Mutations in a nanobody against a Gimesia protein

The target is the carboxypeptidase regulatory-like domain-containing protein from Gimesia.

Target sequence: MKIISFEKKIVCCLLVLAGLTGCSGGQSLPDLTSVTGSVILDGSPLPSANVLFQPQQGKTAFAMTDENGKFELMYNQDSTGATPGSYTVKISKEKNPEEPGNELLPAKYNEKSTLSADVKADQENDFQFDLTSK

Starting nanobody, numbered sequentially along the chain: QVQLVESGGGLVQAGGSLRLSCAASGFTLSTKQTWWYRQAPGKEREWVAAIYNEYGFAWYADSVKGRFTISRDNAKNTVYLQMNSLKPEDTAVYYCNVRNFPFTPSSESYWGQGTQVTVSA

Structure prediction before any mutation:
């Protein structure tokens, strides 16, 4: 530290100040709202299904359904929820994990999805997706 | 050029531990699913553990649940399989497989060459 040049010490102090003013620890996360829901297939809860909320722009949010077919969206490894806006919803589940790409659900729910959701900042966002296997 | 390279295999006594690595080059793992498979001599290949790298969501086959842990380091473009309490039945060649998530067309995945794990009684 004492042998660092003026630029190193100034850069270190500026990096601390820029880190504090740069708000990199506090600026990269958008305003998130909680999003929950459930997935039903042919009238029964669908466990262990992947649920994606894909915006036209920005980060996709993800969840996997629990044993009761319920989910809570993850924005990233540390944060739940999604930003308000319109989403294309994709739902998928592998029929057999030993054979990659053997999708259980019709393409209209994933590759060719027609599912959508509108996430709102000041409302509860709880979505039920009633799917059919045909 | 796309490559997956497994490492960390070897010979270990029953009850021991090994940590396998699957390192990717030529593409980014952070938006992918990474799966570990194994194949014992004369057996069909079987699924062991998987992770959706971006979200850190992991899941396991019943035969290894509680003993194996999959993890990732997106900065190193690497996925790990920590194998504890190893049994002779865990002896196999271990392969990593990377595919798009949540949907992978049947022809779009990448396999490594495998790493041998041998667990002696």
């Amino acid at each position: 530290m004492k042998i660092i040049s003026f630029e190193k010490k100034i850069v270190c102090c500026l990096l601390v100040l820029a880190g504090l003013t740069g708000c990199s620890g506090g600026q990269s996360l958008p305003d998130l709202t909680s999003v929950t829901g459930s997935v039903i297939l042919d009238g029964s809860p669908l466990p262990s299904a992947n649920v994606l909320f894909q915006p036209q722009q920005g980060k996709t949010a993800f969840a996997m359904t629990d044993e009761n077919g319920k989910f809570e969206l993850m924005y990233n490894q540390d944060s739940t929820g999604a930003t308000p806006g319109s989403y294309t919803v994709k739902i998928s589940k592998e029929k057999n994990p030993e054979e990659p790409g053997n999708e259980l659900l019709p393409a209209k729910y994933n590759e060719k999805s027609t599912l959508s959701a509108d996430v709102k900042a000041d409302q509860e966002n709880d979505f039920q997706f009633d799917l059919t296997s045909k | 050029q796309v490559q997956l390279v497994e490492s960390g295999g070897g010979l270990v006594q029953a009850g021991g531990s090994l940590r396998l690595s699957c390192a990717a080059s030529g593409f980014t793992l952070s938006t992918k699913q990474t799966w570990w498979y194994r194949q014992a001599p004369g057996k069909e290949r079987e699924w062991v553990a998987a992770i959706y790298n971006e979200y850190g969501f992991a899941w396991y086959a019943d035969s290894v649940k509680g003993r194996f842990t999959i993890s990732r380091d997106n900065a190193k473009n690497t996925v790990y399989l920590q194998m504890n309490s190893l049994k002779p039945e865990d002896t196999a060649v271990y392969y990593c497989n990377v595919r798009n998530f949540p949907f992978t067309p049947s022809s779009e995945s990448y396999w490594g060459q495998g790493t041998q794990v041998t667990v002696s009684a």

All structures and outcomes here come from computation, and none from experiment.

What happens when the binder receives Tyr52→Asn in CDR2 and Arg99→Tyr in CDR3?

Result: Predicted binding is far weaker than for the starting design, which is retained. Tyr52 lay against target Phe62, while Arg99 formed a salt bridge with target Glu94 and touched Pro100. The mutant cannot be placed reliably, and either mutation could be responsible.

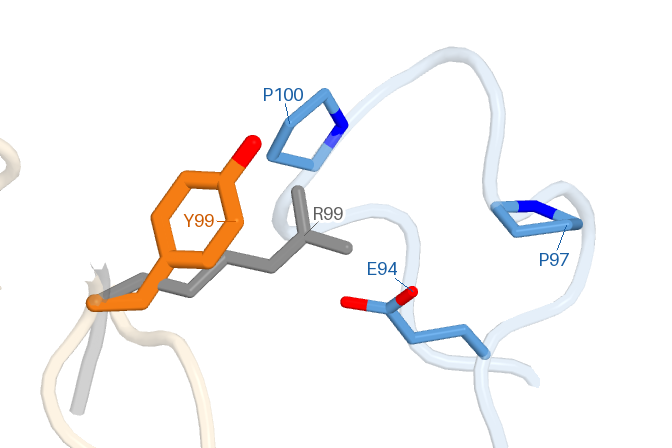
Arg99→Tyr overlaid on the earlier pose near target Glu94, Pro97 and Pro100, with the old side chain gray, the new one orange and target residues blue. Dashes in these pictures mark polar contacts in a single prediction; some don't hold up in repeat predictions, and the text doesn't count them.

How does the starting design respond to Phe103→Asp in CDR3?

Result: Computed binding goes down sharply. Binder Phe103 rested against target Glu103, so an aspartate might meet charge repulsion in this version of the loop, but there is no dependable model to confirm it.

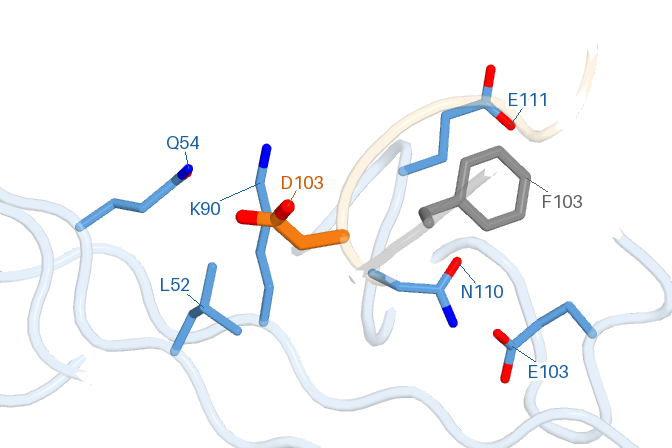
Phe103→Asp overlaid on the earlier pose, with target Leu52, Lys90, Glu103 and Glu111.

What does Pro105→Ala do in the same loop?

Result: It comes out ahead in the prediction and is carried forward. The position only trades a faint contact with target Gly101 for one with Glu111. Elsewhere, binder Arg99 gains packing against target Glu94, and binder Phe101 leaves target Phe62. Removing the rigid proline may let the loop settle differently.

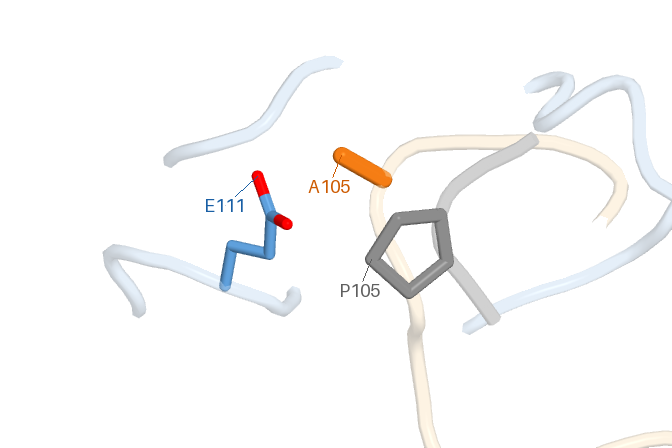
Pro105→Ala beside target Glu111.

With Ala105 in place, what follows from Phe57→Pro in CDR2 plus Ser106→Thr in CDR3?

Result: This design is expected to be a much weaker binder, and its placement is uncertain. Phe57 covered target Phe62, Met64 and Met74, whereas Ser106 only grazed target Gly101. Losing the ring from that hydrophobic patch seems the likelier cause, though the mutations are not tested separately.

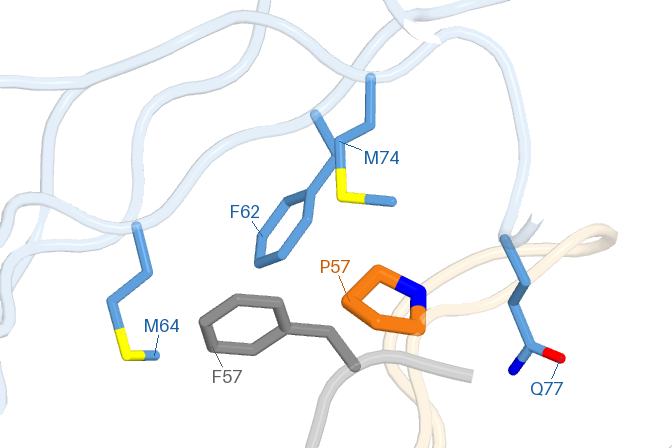
Phe57→Pro with target Phe62, Met64, Met74 and Gln77.

How does the binder fare with Gln33→Met in CDR1 and Tyr52→Leu in CDR2?

Result: It falls far behind the best design so far in the prediction. Gln33 made a hydrogen bond to target Asn50 that methionine is ill suited to replace, and Tyr52 met target Phe62. No trustworthy pose shows what either new residue does.

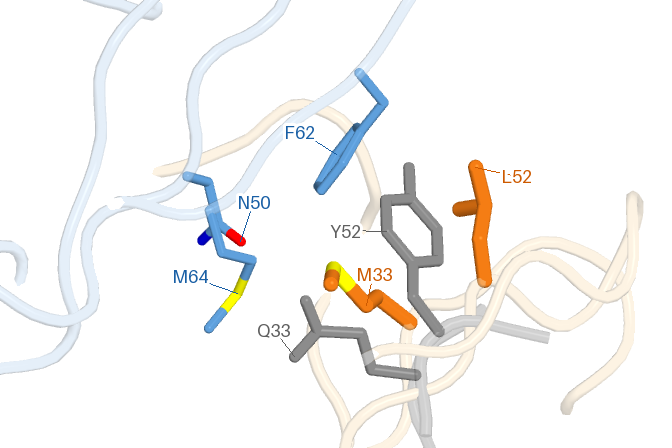
Gln33→Met and Tyr52→Leu with target Asn50, Phe62 and Met64.

What is the effect of Phe101→Met in CDR3?

Result: The mutation is expected to reduce affinity greatly, and it leaves the pose unresolved. In the best design so far, Phe101 only brushes target Asn50 and Ser92, so its contacts do not explain a loss this large.

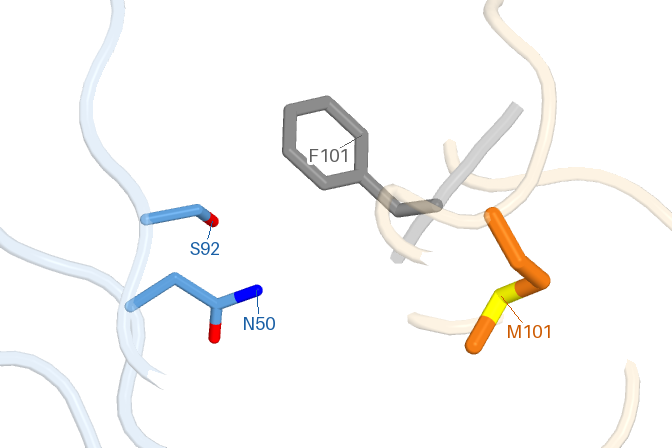
Phe101→Met near target Asn50 and Ser92.

What about Trp35→Val in CDR1?

Result: Predicted binding is much weaker. The tryptophan lay against target Pro97, while valine, probably too short to reach, makes no lasting contact. Binder Arg99 also loses its packing against target Glu94. New contacts from binder Tyr52 to target Asn50 and from binder Phe101 to target Phe62 do not compensate.

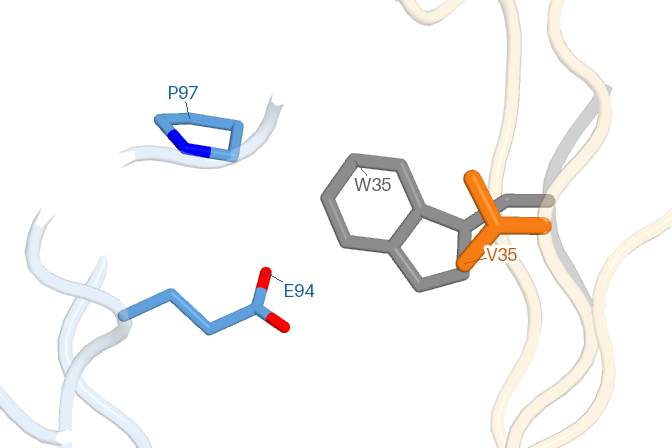
Trp35→Val with target Glu94 and Pro97.

How does Tyr52→Ile in CDR2 compare with the best design so far?

Result: Computed binding goes up, and Ile52 is kept alongside Ala105. Like tyrosine, isoleucine sits against target Phe62, but the binder shifts so that its Phe101 also reaches Phe62 and its Phe103 meets target Gly101. The smaller hydrophobic side chain may allow CDR3 a better fit.

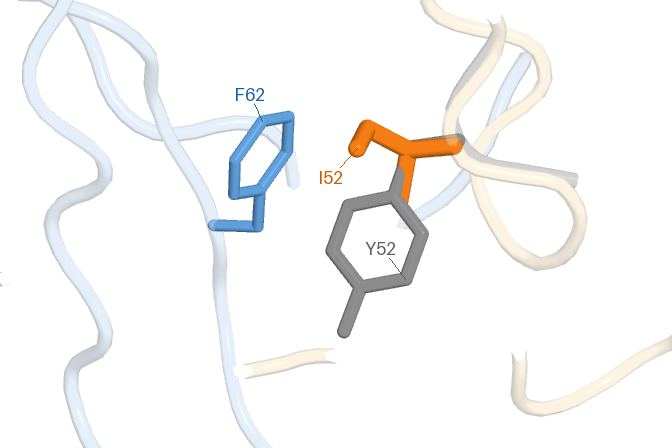
Tyr52→Ile beside target Phe62.

On this new background, what do Phe101→Met and Phe103→Asp do together in CDR3?

Result: The design comes out far behind in the prediction. Phe101 contacted target Asn50, Leu52 and Phe62, whereas methionine scarcely reaches Leu52. Phe103 lay along target Glu94, Gly101 and Asn102, and the aspartate instead meets target Leu52 and Lys90, without a salt bridge. Losing either ring could contribute.

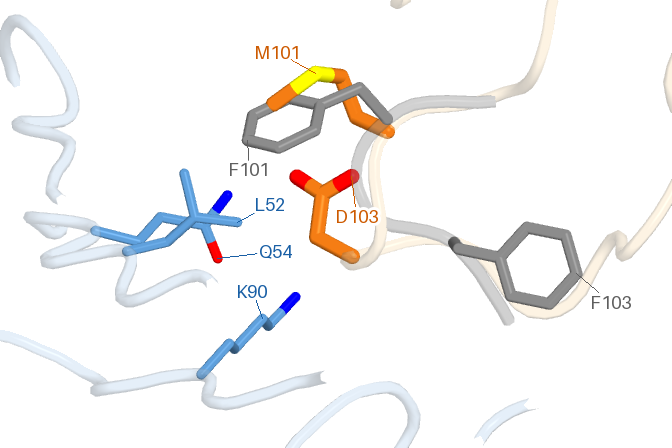
Phe101→Met and Phe103→Asp with target Leu52, Gln54 and Lys90, the earlier binder overlaid on the new pose.

What comes of pairing Trp35→Tyr in CDR1 with Arg99→Asn in CDR3?

Result: The pair is expected to reduce affinity substantially. Tyr35 gives up target Pro97 for Pro100 and a hydrogen bond to Glu94. Asn99 loses the salt bridge to Glu94 and only skims Pro100. The binder moves, and its framework Trp47 loses its contact with target Pro97 and its backbone hydrogen bond to Glu98. A neutral hydrogen bond may be a poor substitute for the charge pair.

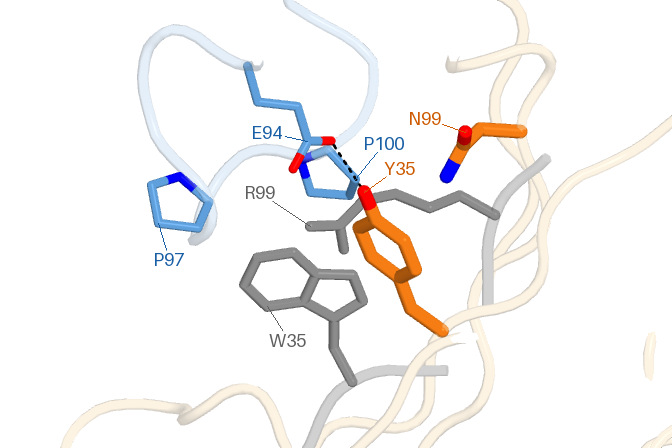
Trp35→Tyr and Arg99→Asn with target Glu94, Pro97 and Pro100.

How does Phe101→Gln in CDR3 affect the design?

Result: Computed binding drops steeply. The polar glutamine holds none of the ring's contacts with target Asn50, Leu52 and Phe62. Binder Phe103 takes over the first two as the pose changes, but binder Trp35 and Trp47 both leave target Pro97. This suggests that Phe101 helps position the whole nanobody.

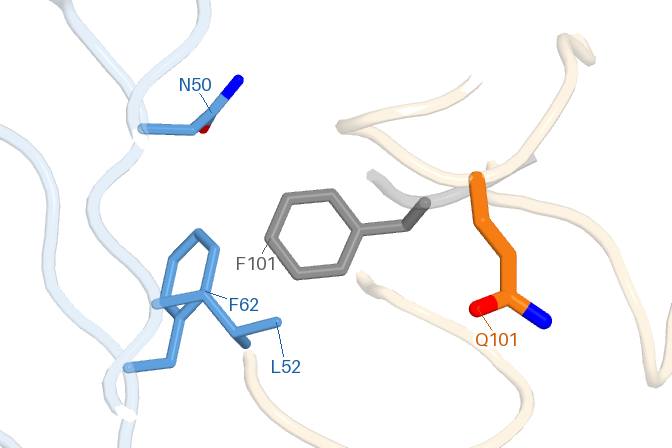
Phe101→Gln with target Asn50, Leu52 and Phe62.

What does Phe101→Met do alone, now that the binder carries Ile52?

Result: Predicted binding is far weaker here too. Methionine keeps target Phe62 but loses Asn50 and Leu52. The binder shifts, parting its Pro102 from target Leu52 and its Phe103 from target Gly101. Hydrophobicity alone appears insufficient, and the ring's flat shape probably matters.

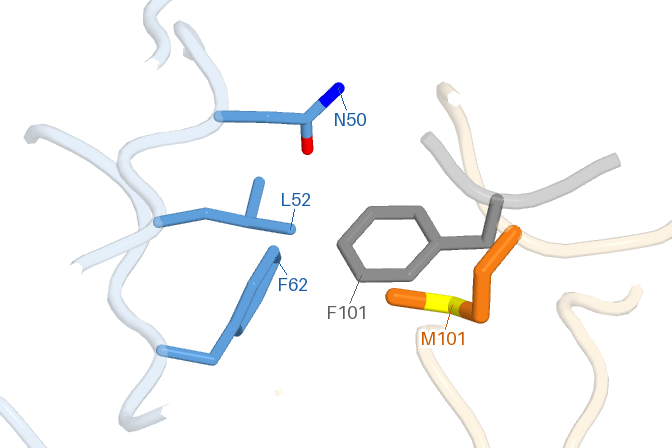
Phe101→Met with target Asn50, Leu52 and Phe62.

What happens with Tyr55→Leu in CDR2 and Thr104→Gln in CDR3?

Result: A much weaker binder is expected. Tyr55 hydrogen-bonded to the backbone of target Thr60 and touched Phe62, Met74 and Tyr75, while leucine meets only Thr60. Position 104 exchanges a glancing contact with target Glu111 for a backbone-to-backbone hydrogen bond with Glu103. In the altered pose, binder Glu54 loses its salt bridge to target Lys59, and binder Phe57 leaves target Met64. These losses point toward position 55 without isolating it.

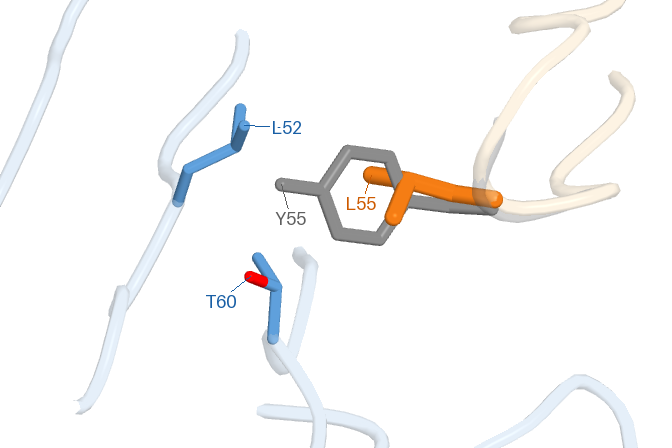
Tyr55→Leu with target Leu52 and Thr60, the earlier binder overlaid on the new pose.

How do the neighboring CDR3 mutations Pro102→Val and Phe103→Asp fare?

Result: They are expected to enhance affinity, and both are kept. Val102 preserves the proline's contact with target Leu52 and adds Lys90. Asp103 gives up the ring's contacts but forms a salt bridge with target Lys90 and a hydrogen bond to the backbone of Glu111. New hydrogen bonds also join the backbone of binder Phe101 to target Asn50, and binder Thr104 to target Glu103. Since earlier designs with Asp103 fell behind, its value seems to depend on its surroundings. Valine may help orient it, but is never tested alone.

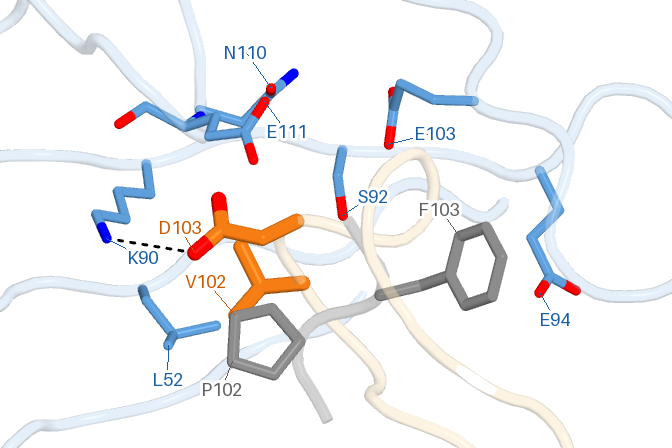
Pro102→Val and Phe103→Asp with target Leu52, Lys90, Glu103 and Glu111.

From there, what does Ile52→Leu in CDR2 change?

Result: The design lands far behind in the prediction. Leucine still touches target Phe62, but the hydrogen bonds from binder Phe101 to target Asn50 and from binder Asp103 to target Glu111 disappear, and binder Tyr55 leaves target Met74. The two side chains are isomers, so branching presumably affects how the nearby loops sit.

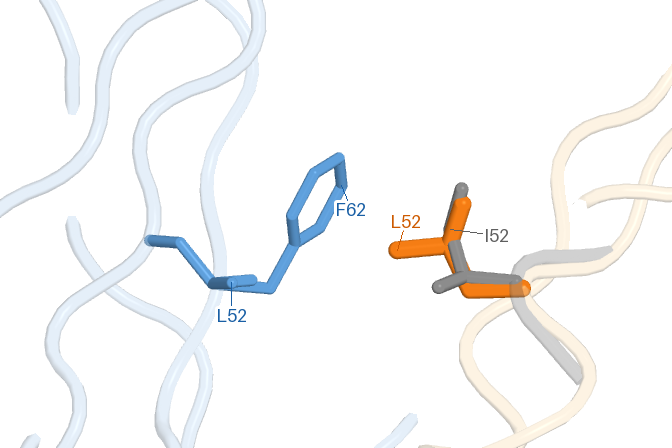
Binder Ile52→Leu with target Leu52 and Phe62, the earlier binder overlaid on the new pose.

What is the effect of Glu54→Gln in CDR2?

Result: Computed binding goes down greatly, and no reliable pose emerges. Glu54 formed a salt bridge with target Lys59. Glutamine is similar in size but neutral, which suggests that the charge is what matters.

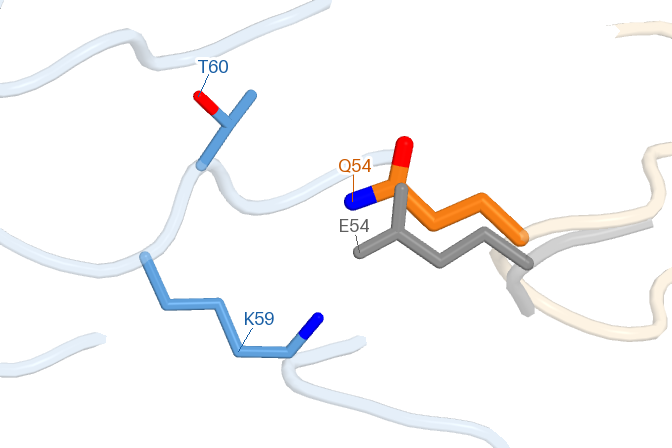
Glu54→Gln overlaid on the earlier pose, with target Lys59 and Thr60.

The best design overall carries Tyr52→Ile, Pro102→Val, Phe103→Asp and Pro105→Ala, and its predicted binding is far stronger than that of the starting nanobody.

Final sequence: QVQLVESGGGLVQAGGSLRLSCAASGFTLSTKQTWWYRQAPGKEREWVAAIINEYGFAWYADSVKGRFTISRDNAKNTVYLQMNSLKPEDTAVYYCNVRNFVDTASSESYWGQGTQVTVSA

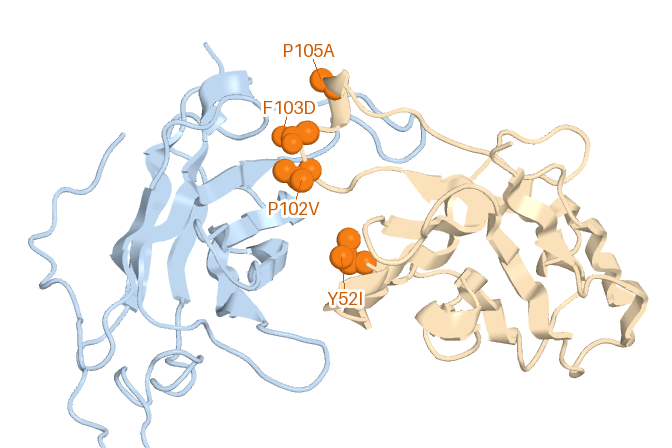
The final complex, with the target pale blue, the binder pale orange and the side chains that differ from the start as orange spheres.

Against this target, the predictions favor closely fitted hydrophobic side chains. Binder Ile52, Tyr55, Phe57 and Trp59 cover the target patch around Phe62, Met64 and Met74, and the ring of binder Phe101 spans target Leu52 and Phe62. Binder Trp35 and the framework aromatics Tyr37 and Trp47 hold the target loop at Pro97 and Glu98.

They also favor complementary charges: binder Glu54 opposite target Lys59, binder Arg99 opposite target Glu94, and binder Asp103 opposite target Lys90, the last only in the company of Phe101 and Val102. Alanine is preferred to proline at binder position 105.

The predictions argue against removing the ring at binder position 101, shrinking Trp35 to valine, neutralizing Glu54 or substituting leucine for Ile52. Replacing Tyr55, Phe57 or Arg99 also looks unfavorable, though that evidence comes only from paired mutations.